Designing a minibinder against a DnaJ C-terminal domain

The starting design is a 63-residue minibinder that lays its first and second strands along either side of a target strand, pairing backbone to backbone, while its first helix rests on the hydrophobic side chains nearby. The target is a DnaJ C-terminal domain-containing protein from Gammaproteobacteria. All structures and binding outcomes here are computed predictions, not laboratory measurements.

Target sequence: PSPYGGDNGDLYLKIKFNHPDNIRVEGKDVFQTVDVAPWEAAMGGQITVNTPAGKVNVNVPKNSRTGTNLRLKGKGIPAKEPGDLYLSLNIVLPKINTDADIQAFEAFKSSFP

Starting binder sequence: SEIEMVVKESNPERAARIVAEAFAELFGPEISLTIDAIDKNGKRYRITVGFEDGRIKAKLKEL

The predicted pose of the binder on its target:
Amino acid sequence: PSPYGGDNGDLYLKIKFNHPDNIRVEGKDVFQTVDVAPWEAAMGGQITVNTPAGKVNVNVPKNSRTGTNLRLKGKGIPAKEPGDLYLSLNIVLPKINTDADIQAFEAFKSSFP
Amino acid sequence: SEIEMVVKESNPERAARIVAEAFAELFGPEISLTIDAIDKNGKRYRITVGFEDGRIKAKLKEL
């Protein structure tokens, strides 16, 4: 048992830290870049995302664009009043590897004006 | 990145470990932190925290 019965004390902390490249921190808010396929962004619906707060299901709005933020309240930097986590969508194209991939993209191209 | 916060803990090394554990849960176990702690009397400490073999390693230095 500690002889320190005191209510001593609070410490004021300045914290410098690193984080993965897909994370950006602004104040107490955390922004995580999430790569999504063009069809996920265009059609919308639920996707599962690995986040610092664990795996979550989030609803992607139809016709989302790169830069759309999906807010997870209270999941940012843990402080007396926590910040929020934002999932910042980044639309990425799949790689073309085979002739079948080319054919799929040609069909996609043909389906739109 | 850099943030400021107040914690209810008077021991700088223990405070740093609490923060490091929370941040490792949030950002992953390869996090490293440099924490400057200031107590109510203005006394200053620096705690460098890193991860080694899945364990938090902290080094305290009074400034």

The paired stretch of the target runs from L11 to F17, with L13, I15 and F17 facing the binder's helix. Each design below is made from the best design so far and compared with it.

What does V7R, in the binder's first strand, do to the interaction? Result: It is predicted to loosen it greatly, and the starting design stays. V7 pairs its backbone with target L11 and packs against target L13, whereas with arginine the binder has no reliable placement. A long, charged side chain probably suits these leucines poorly.

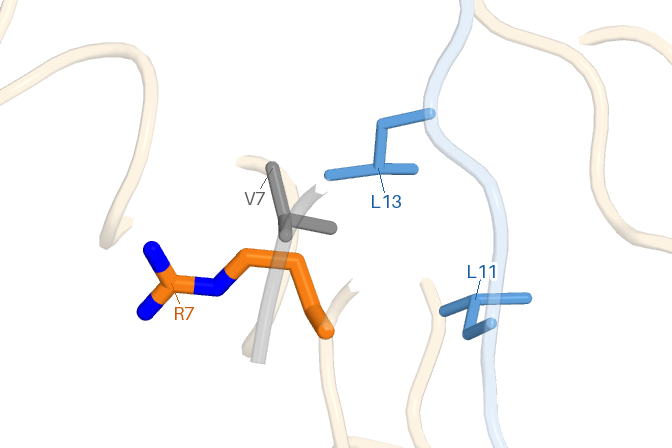
V7R beside target L11 and L13, with the old side chain gray, the new one orange and target residues blue. Throughout, dashed lines are the polar contacts of just the one model drawn; some don't hold up in repeat predictions, and the text doesn't count them.

Does I31A, in the loop before the second strand, tend to improve or spoil binding? Result: It tends to spoil predicted binding and is dropped. I31 rests against target F17, and the alanine variant cannot be positioned with confidence. The shorter side chain likely leaves that ring less well covered.

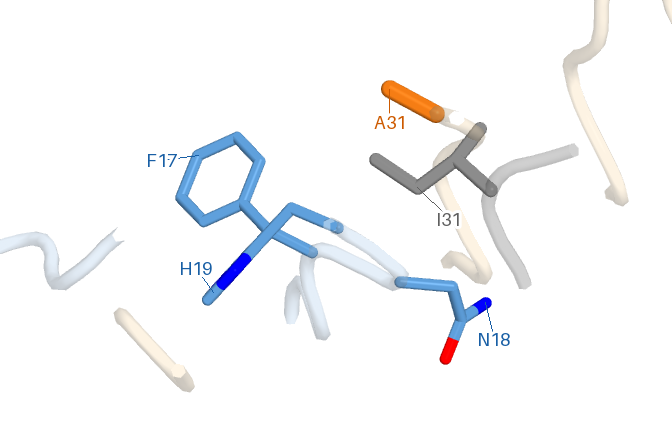
I31A with target F17, N18 and H19.

Is F27W, in the first helix, harmful or helpful? Result: Harmful, by prediction, so phenylalanine stays. F27 nestles among target F17, H19, I23, V25, V30 and I77. Tryptophan yields no dependable complex, which suggests that this mostly hydrophobic pocket is particular about shape and the larger ring fits badly.

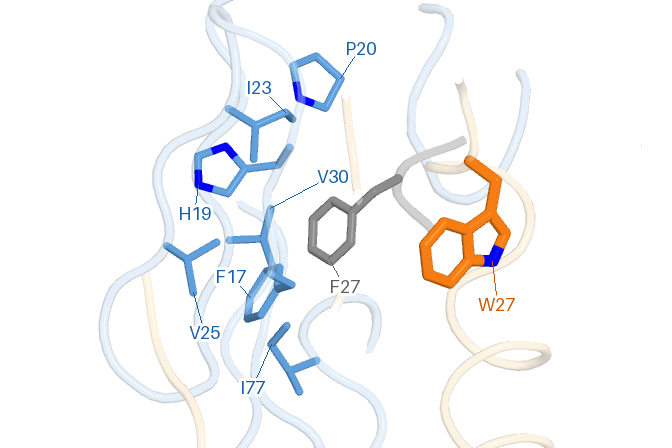
F27W laid onto the earlier design's pose, among target F17, H19, I23, V25, V30 and I77.

What is L26S, also in that helix, likely to do to binding? Result: It is expected to diminish it sharply and is set aside. L26 lies against target P52 and I77, while the serine variant's position is uncertain. A small polar group probably cannot replace that nonpolar contact.

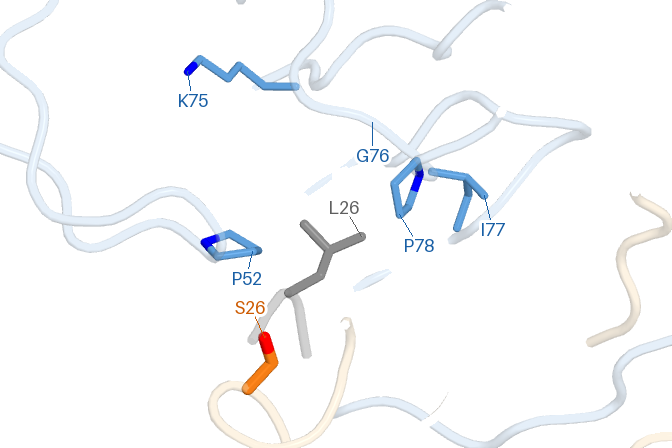
L26S overlaid on the earlier design's pose, near target P52, I77 and P78.

What is the verdict on the helix mutation A20G? Result: Beneficial in the prediction, and it becomes the best design so far. Neither alanine nor glycine keeps a steady contact with the target, although binder L26 now reaches target G76. The helix may settle differently, but the contacts do not really explain the gain.

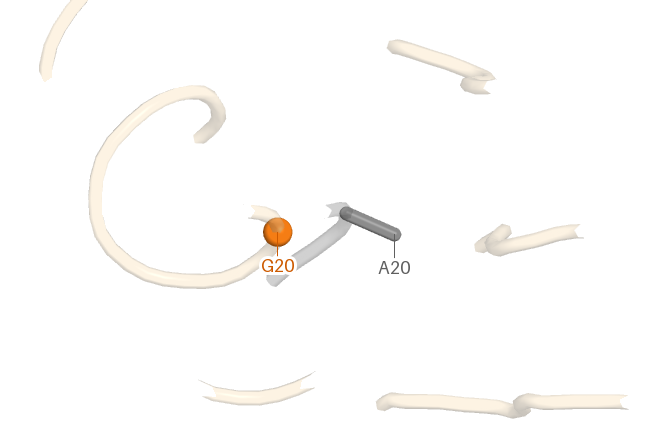
A20G, with no target residue close enough to be drawn.

What does V6L+A15D, spanning the first strand and helix, do to the interaction? Result: It loosens the modelled interaction severely, and neither mutation is kept. Beforehand, V6 touches target D10 and A15 just grazes target L11; afterward, the binding arrangement is unresolved. Aspartate beside a leucine could be costly, but this design cannot separate the two mutations.

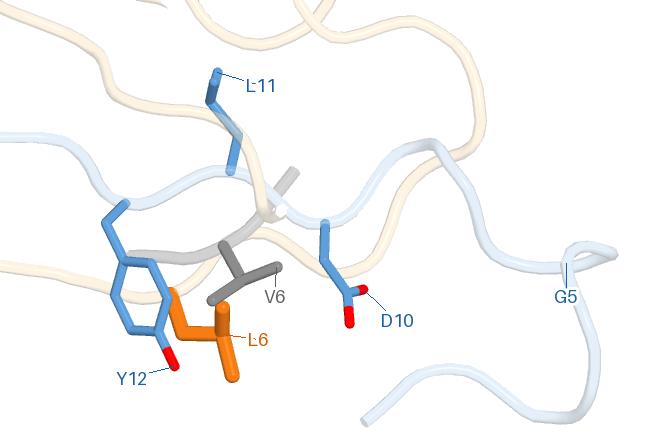
V6L with target G5, D10, L11 and Y12.

Does I3V+L26M, in the same strand and helix, tend to improve or spoil binding? Result: It tends to improve predicted binding, and both mutations join A20G. V3 retains the isoleucine's backbone bond to target I15 and its packing on target I15, F17 and I77. At binder position 26, contact shifts from target G76 and I77 to P52, G76 and P78, while binder A22 loses its packing on target P78. Flexible, nonpolar methionine may suit these prolines, though neither mutation can be credited alone.

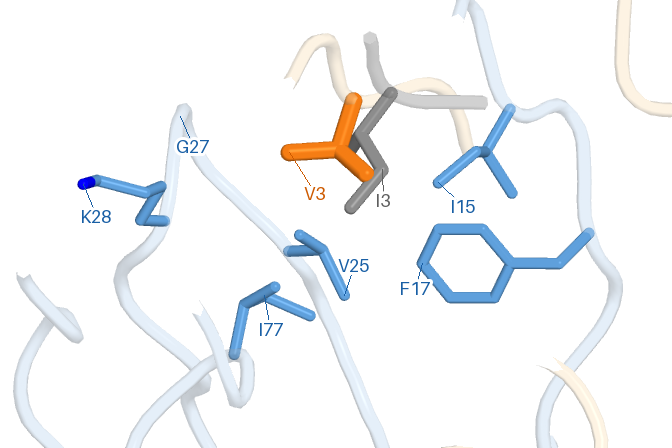
I3V with target I15, F17, V25, K28 and I77.

Is A15L, in the first helix, harmful or helpful? Result: Very harmful, according to the prediction, so alanine remains. A15 only brushes target L11, yet leucine leaves the binder without a trustworthy placement. Together with the design containing A15D, this hints that there is little room for anything larger here.

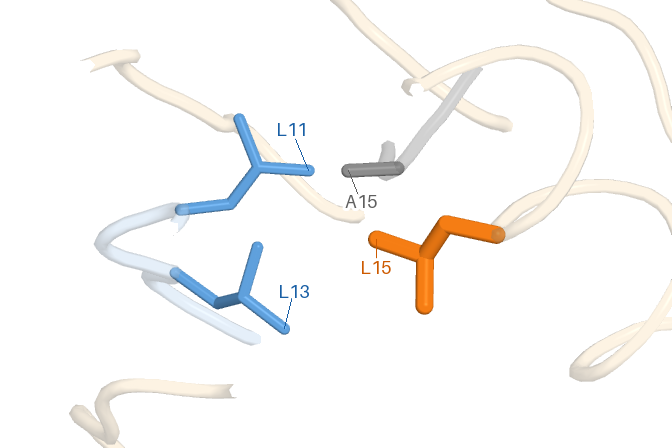
A15L beside target L11 and L13.

What is F27K likely to do to binding? Result: It is predicted to diminish it drastically and is discarded. F27 sits against target F17, H19, I23, V30 and I77, and no convincing complex forms with lysine. Burying a charge there is probably expensive. Since tryptophan also loses ground, the pocket seems to need both nonpolar character and a close fit.

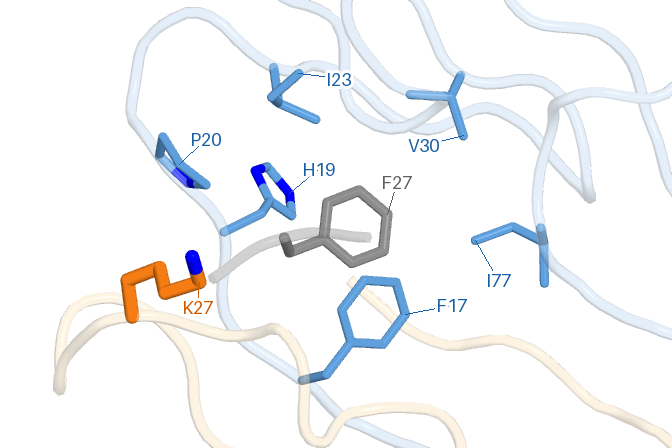
F27K placed on the earlier design's pose, among target F17, H19, I23, V30 and I77.

What is the verdict on S1A, at the start of the first strand? Result: Neutral for predicted binding, so serine stays. Alanine preserves the backbone bond to target F17 and the packing on target F17 and V25, but loses the hydrogen bond to target H19. That bond appears dispensable.

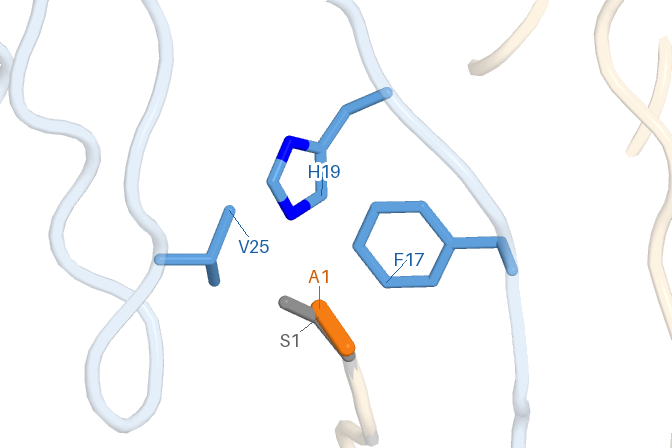
S1A with target F17, H19 and V25.

What does the helix mutation A22E do to the interaction? Result: It tightens the computed interaction and is carried forward. Alanine hardly reaches target P78, whereas glutamate packs against it. The longer side chain plausibly lays its carbon stem on the proline while leaving its charge exposed.

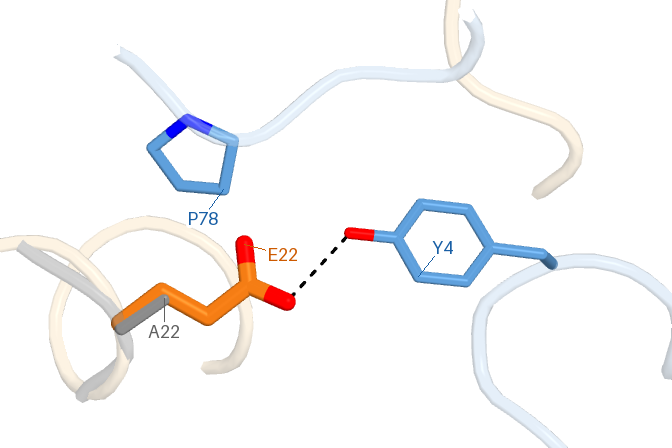
A22E near target Y4 and P78.

Does S10K, in the loop after the first strand, tend to improve or spoil binding? Result: It seems to do neither in the prediction and is not adopted. Serine skims target G9 and L11, while lysine rests against target D10. The opposite charges form no salt bridge, and water may weaken their attraction.

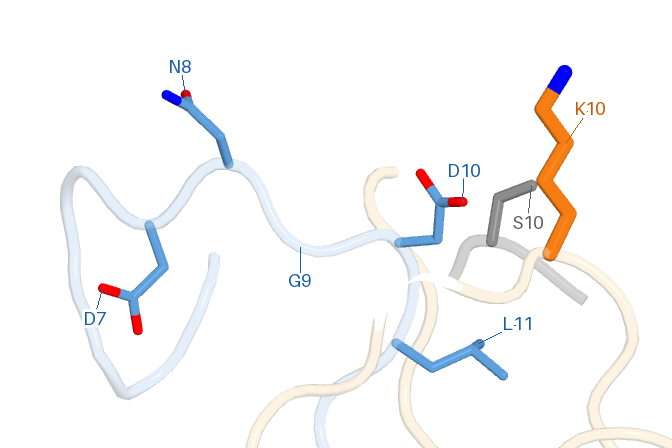
S10K with target G9, D10 and L11.

Is M5L, in the first strand, harmful or helpful? Result: Helpful, as modelled, making this the best design so far. The backbone bond to target L13 persists, while packing moves from target L13, I15 and A79 to Y4, I15 and I77. Binder L33 also gains contact with target I15. In exchange, binder E9 loses its backbone bond to target G9, and binder E22 and F23 leave target P78. Branched leucine may fit this hydrophobic cluster well enough to outweigh those losses.

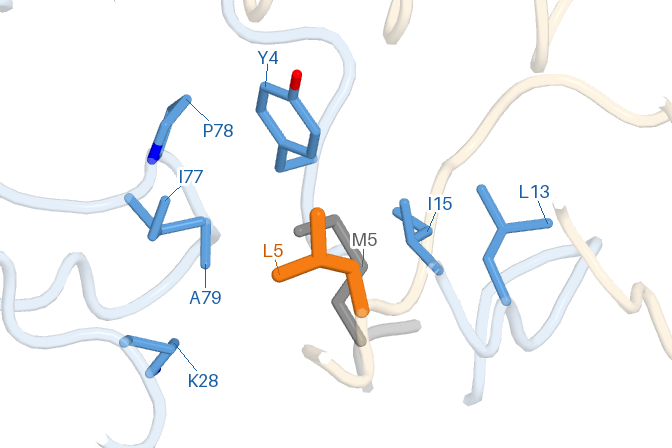
M5L among target Y4, L13, I15, I77 and A79.

What is K8R, just past the first strand, likely to do to binding? Result: Likely nothing, the prediction says, and lysine stays. Both residues bond through their backbone to target P3. Lysine packs along target P3, Y4 and G5, while arginine touches target G5 and G6 and hydrogen bonds to the G5 backbone. The exchange appears roughly even.

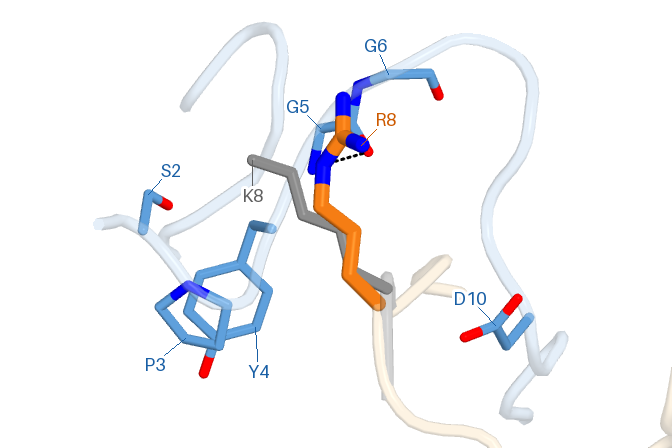
K8R alongside target P3, Y4, G5 and G6.

What is the verdict on S10H? Result: Neutral in computed binding, so serine is retained. In the best design so far, S10 touches target D10; histidine merely grazes target G9 and L11, and binder F27 loses contact with target P20. As with lysine, the side chain at this loop position seems to matter little.

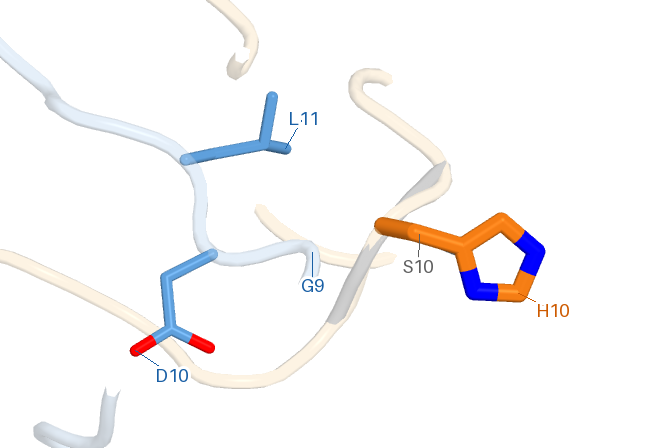
S10H near target G9, D10 and L11.

What does L5Q do to the interaction? Result: It is predicted to loosen it substantially, and leucine stays. Glutamine keeps the backbone bond to target L13 and the contact with target I15, but gives up target Y4 and I77 while hydrogen bonding to the backbone of target P78. Binder V19 gains target I15, and binder F27 loses target P20. The new bond probably cannot repay placing a polar amide where leucine and methionine offer nonpolar surface.

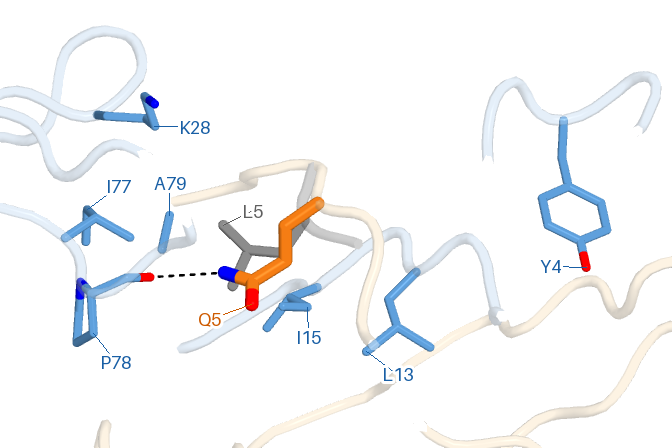
L5Q among target Y4, L13, I15, I77 and P78.

Does I35Y, in the second strand, tend to improve or spoil binding? Result: It spoils predicted binding badly and is dropped. Tyrosine packs on target L13 and I15 just as isoleucine does, but other contacts shift. Binder S10 gains a backbone bond to target G9, and binder E22 regains target P78. Meanwhile, binder F27 loses target V30, binder I31 loses target F17, and binder E30 loses its hydrogen bond to target N18. The bulky ring may push the binder out of its close fit.

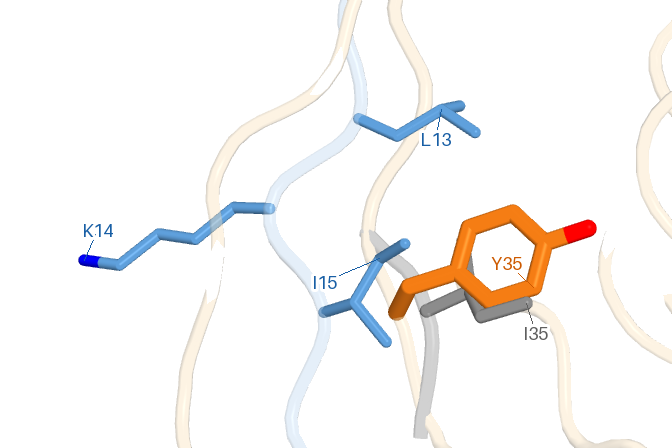
I35Y against target L13, K14 and I15.

Is K8Q harmful or helpful? Result: Neither, by prediction, so lysine remains. Glutamine keeps the backbone bond to target P3 but sheds lysine's packing on target P3, Y4 and G5. Taken with the arginine result, this suggests that neither the charge nor that packing is essential.

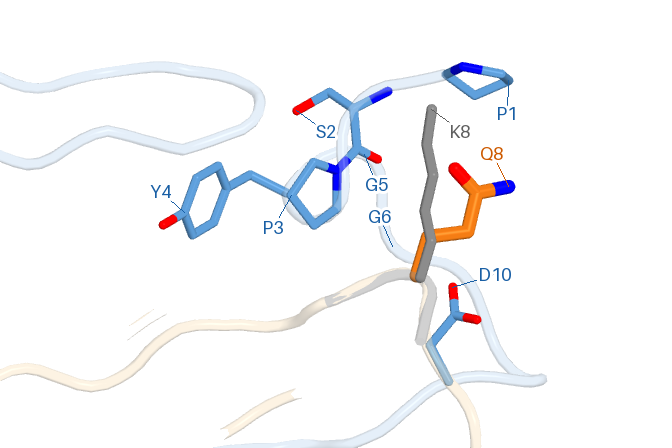
K8Q alongside target P3, Y4 and G5.

What is L33M, in the second strand, likely to do to binding? Result: Little change is expected, and leucine is kept. Leucine touches target I15 and F17, whereas methionine touches only F17. Binder F23 also loses target I15, and binder I31 loses target F17. The contacts do not explain why these losses are tolerated, though methionine does keep the site hydrophobic.

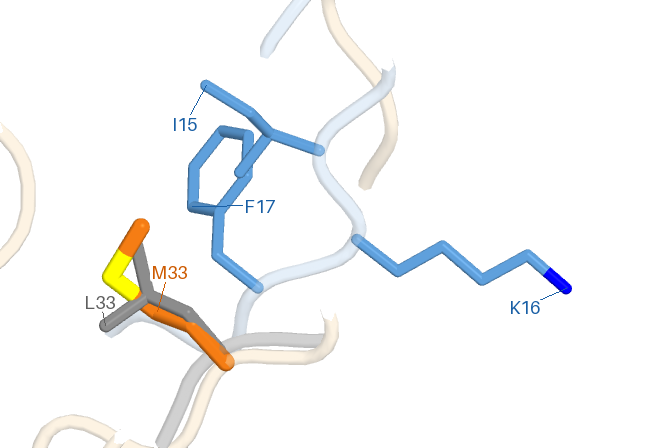
L33M with target I15, K16 and F17.

The best design overall carries I3V+M5L+A20G+A22E+L26M. It is predicted to bind far better than the starting design, with a confidently modelled interface in which binder E22 now packs on and hydrogen bonds to target Y4.

Final binder sequence: SEVELVVKESNPERAARIVGEEFAEMFGPEISLTIDAIDKNGKRYRITVGFEDGRIKAKLKEL

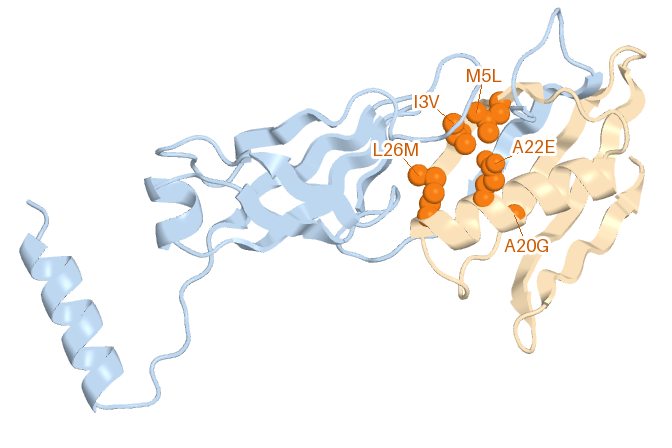
The whole final complex, with the target pale blue, the binder pale orange and side chains that differ from the start as orange spheres.

For this target, the predictions favor backbone pairing on both sides of its L11 to F17 stretch, backed by well-fitted hydrophobic side chains. On the binder, that means valine at 7, leucine at 5, and isoleucine at 31 and 35 to cover target L13, I15 and F17, with valine or isoleucine at 3 and leucine or methionine at 33. They favor phenylalanine at 27 in the pocket lined by target F17, I23, V30 and I77, and a sizeable nonpolar residue at 26 near target P52. Small residues at binder 15 and 20 and glutamate at 22 are also preferred, while positions 1, 8 and 10 tolerate the changes tried.

The predictions argue against polar or charged side chains at binder 5, 7, 26 and 27, against extra bulk at 15, 27 and 35, and against shrinking 31. Here, a new hydrogen bond seems to be worth less than snug hydrophobic packing.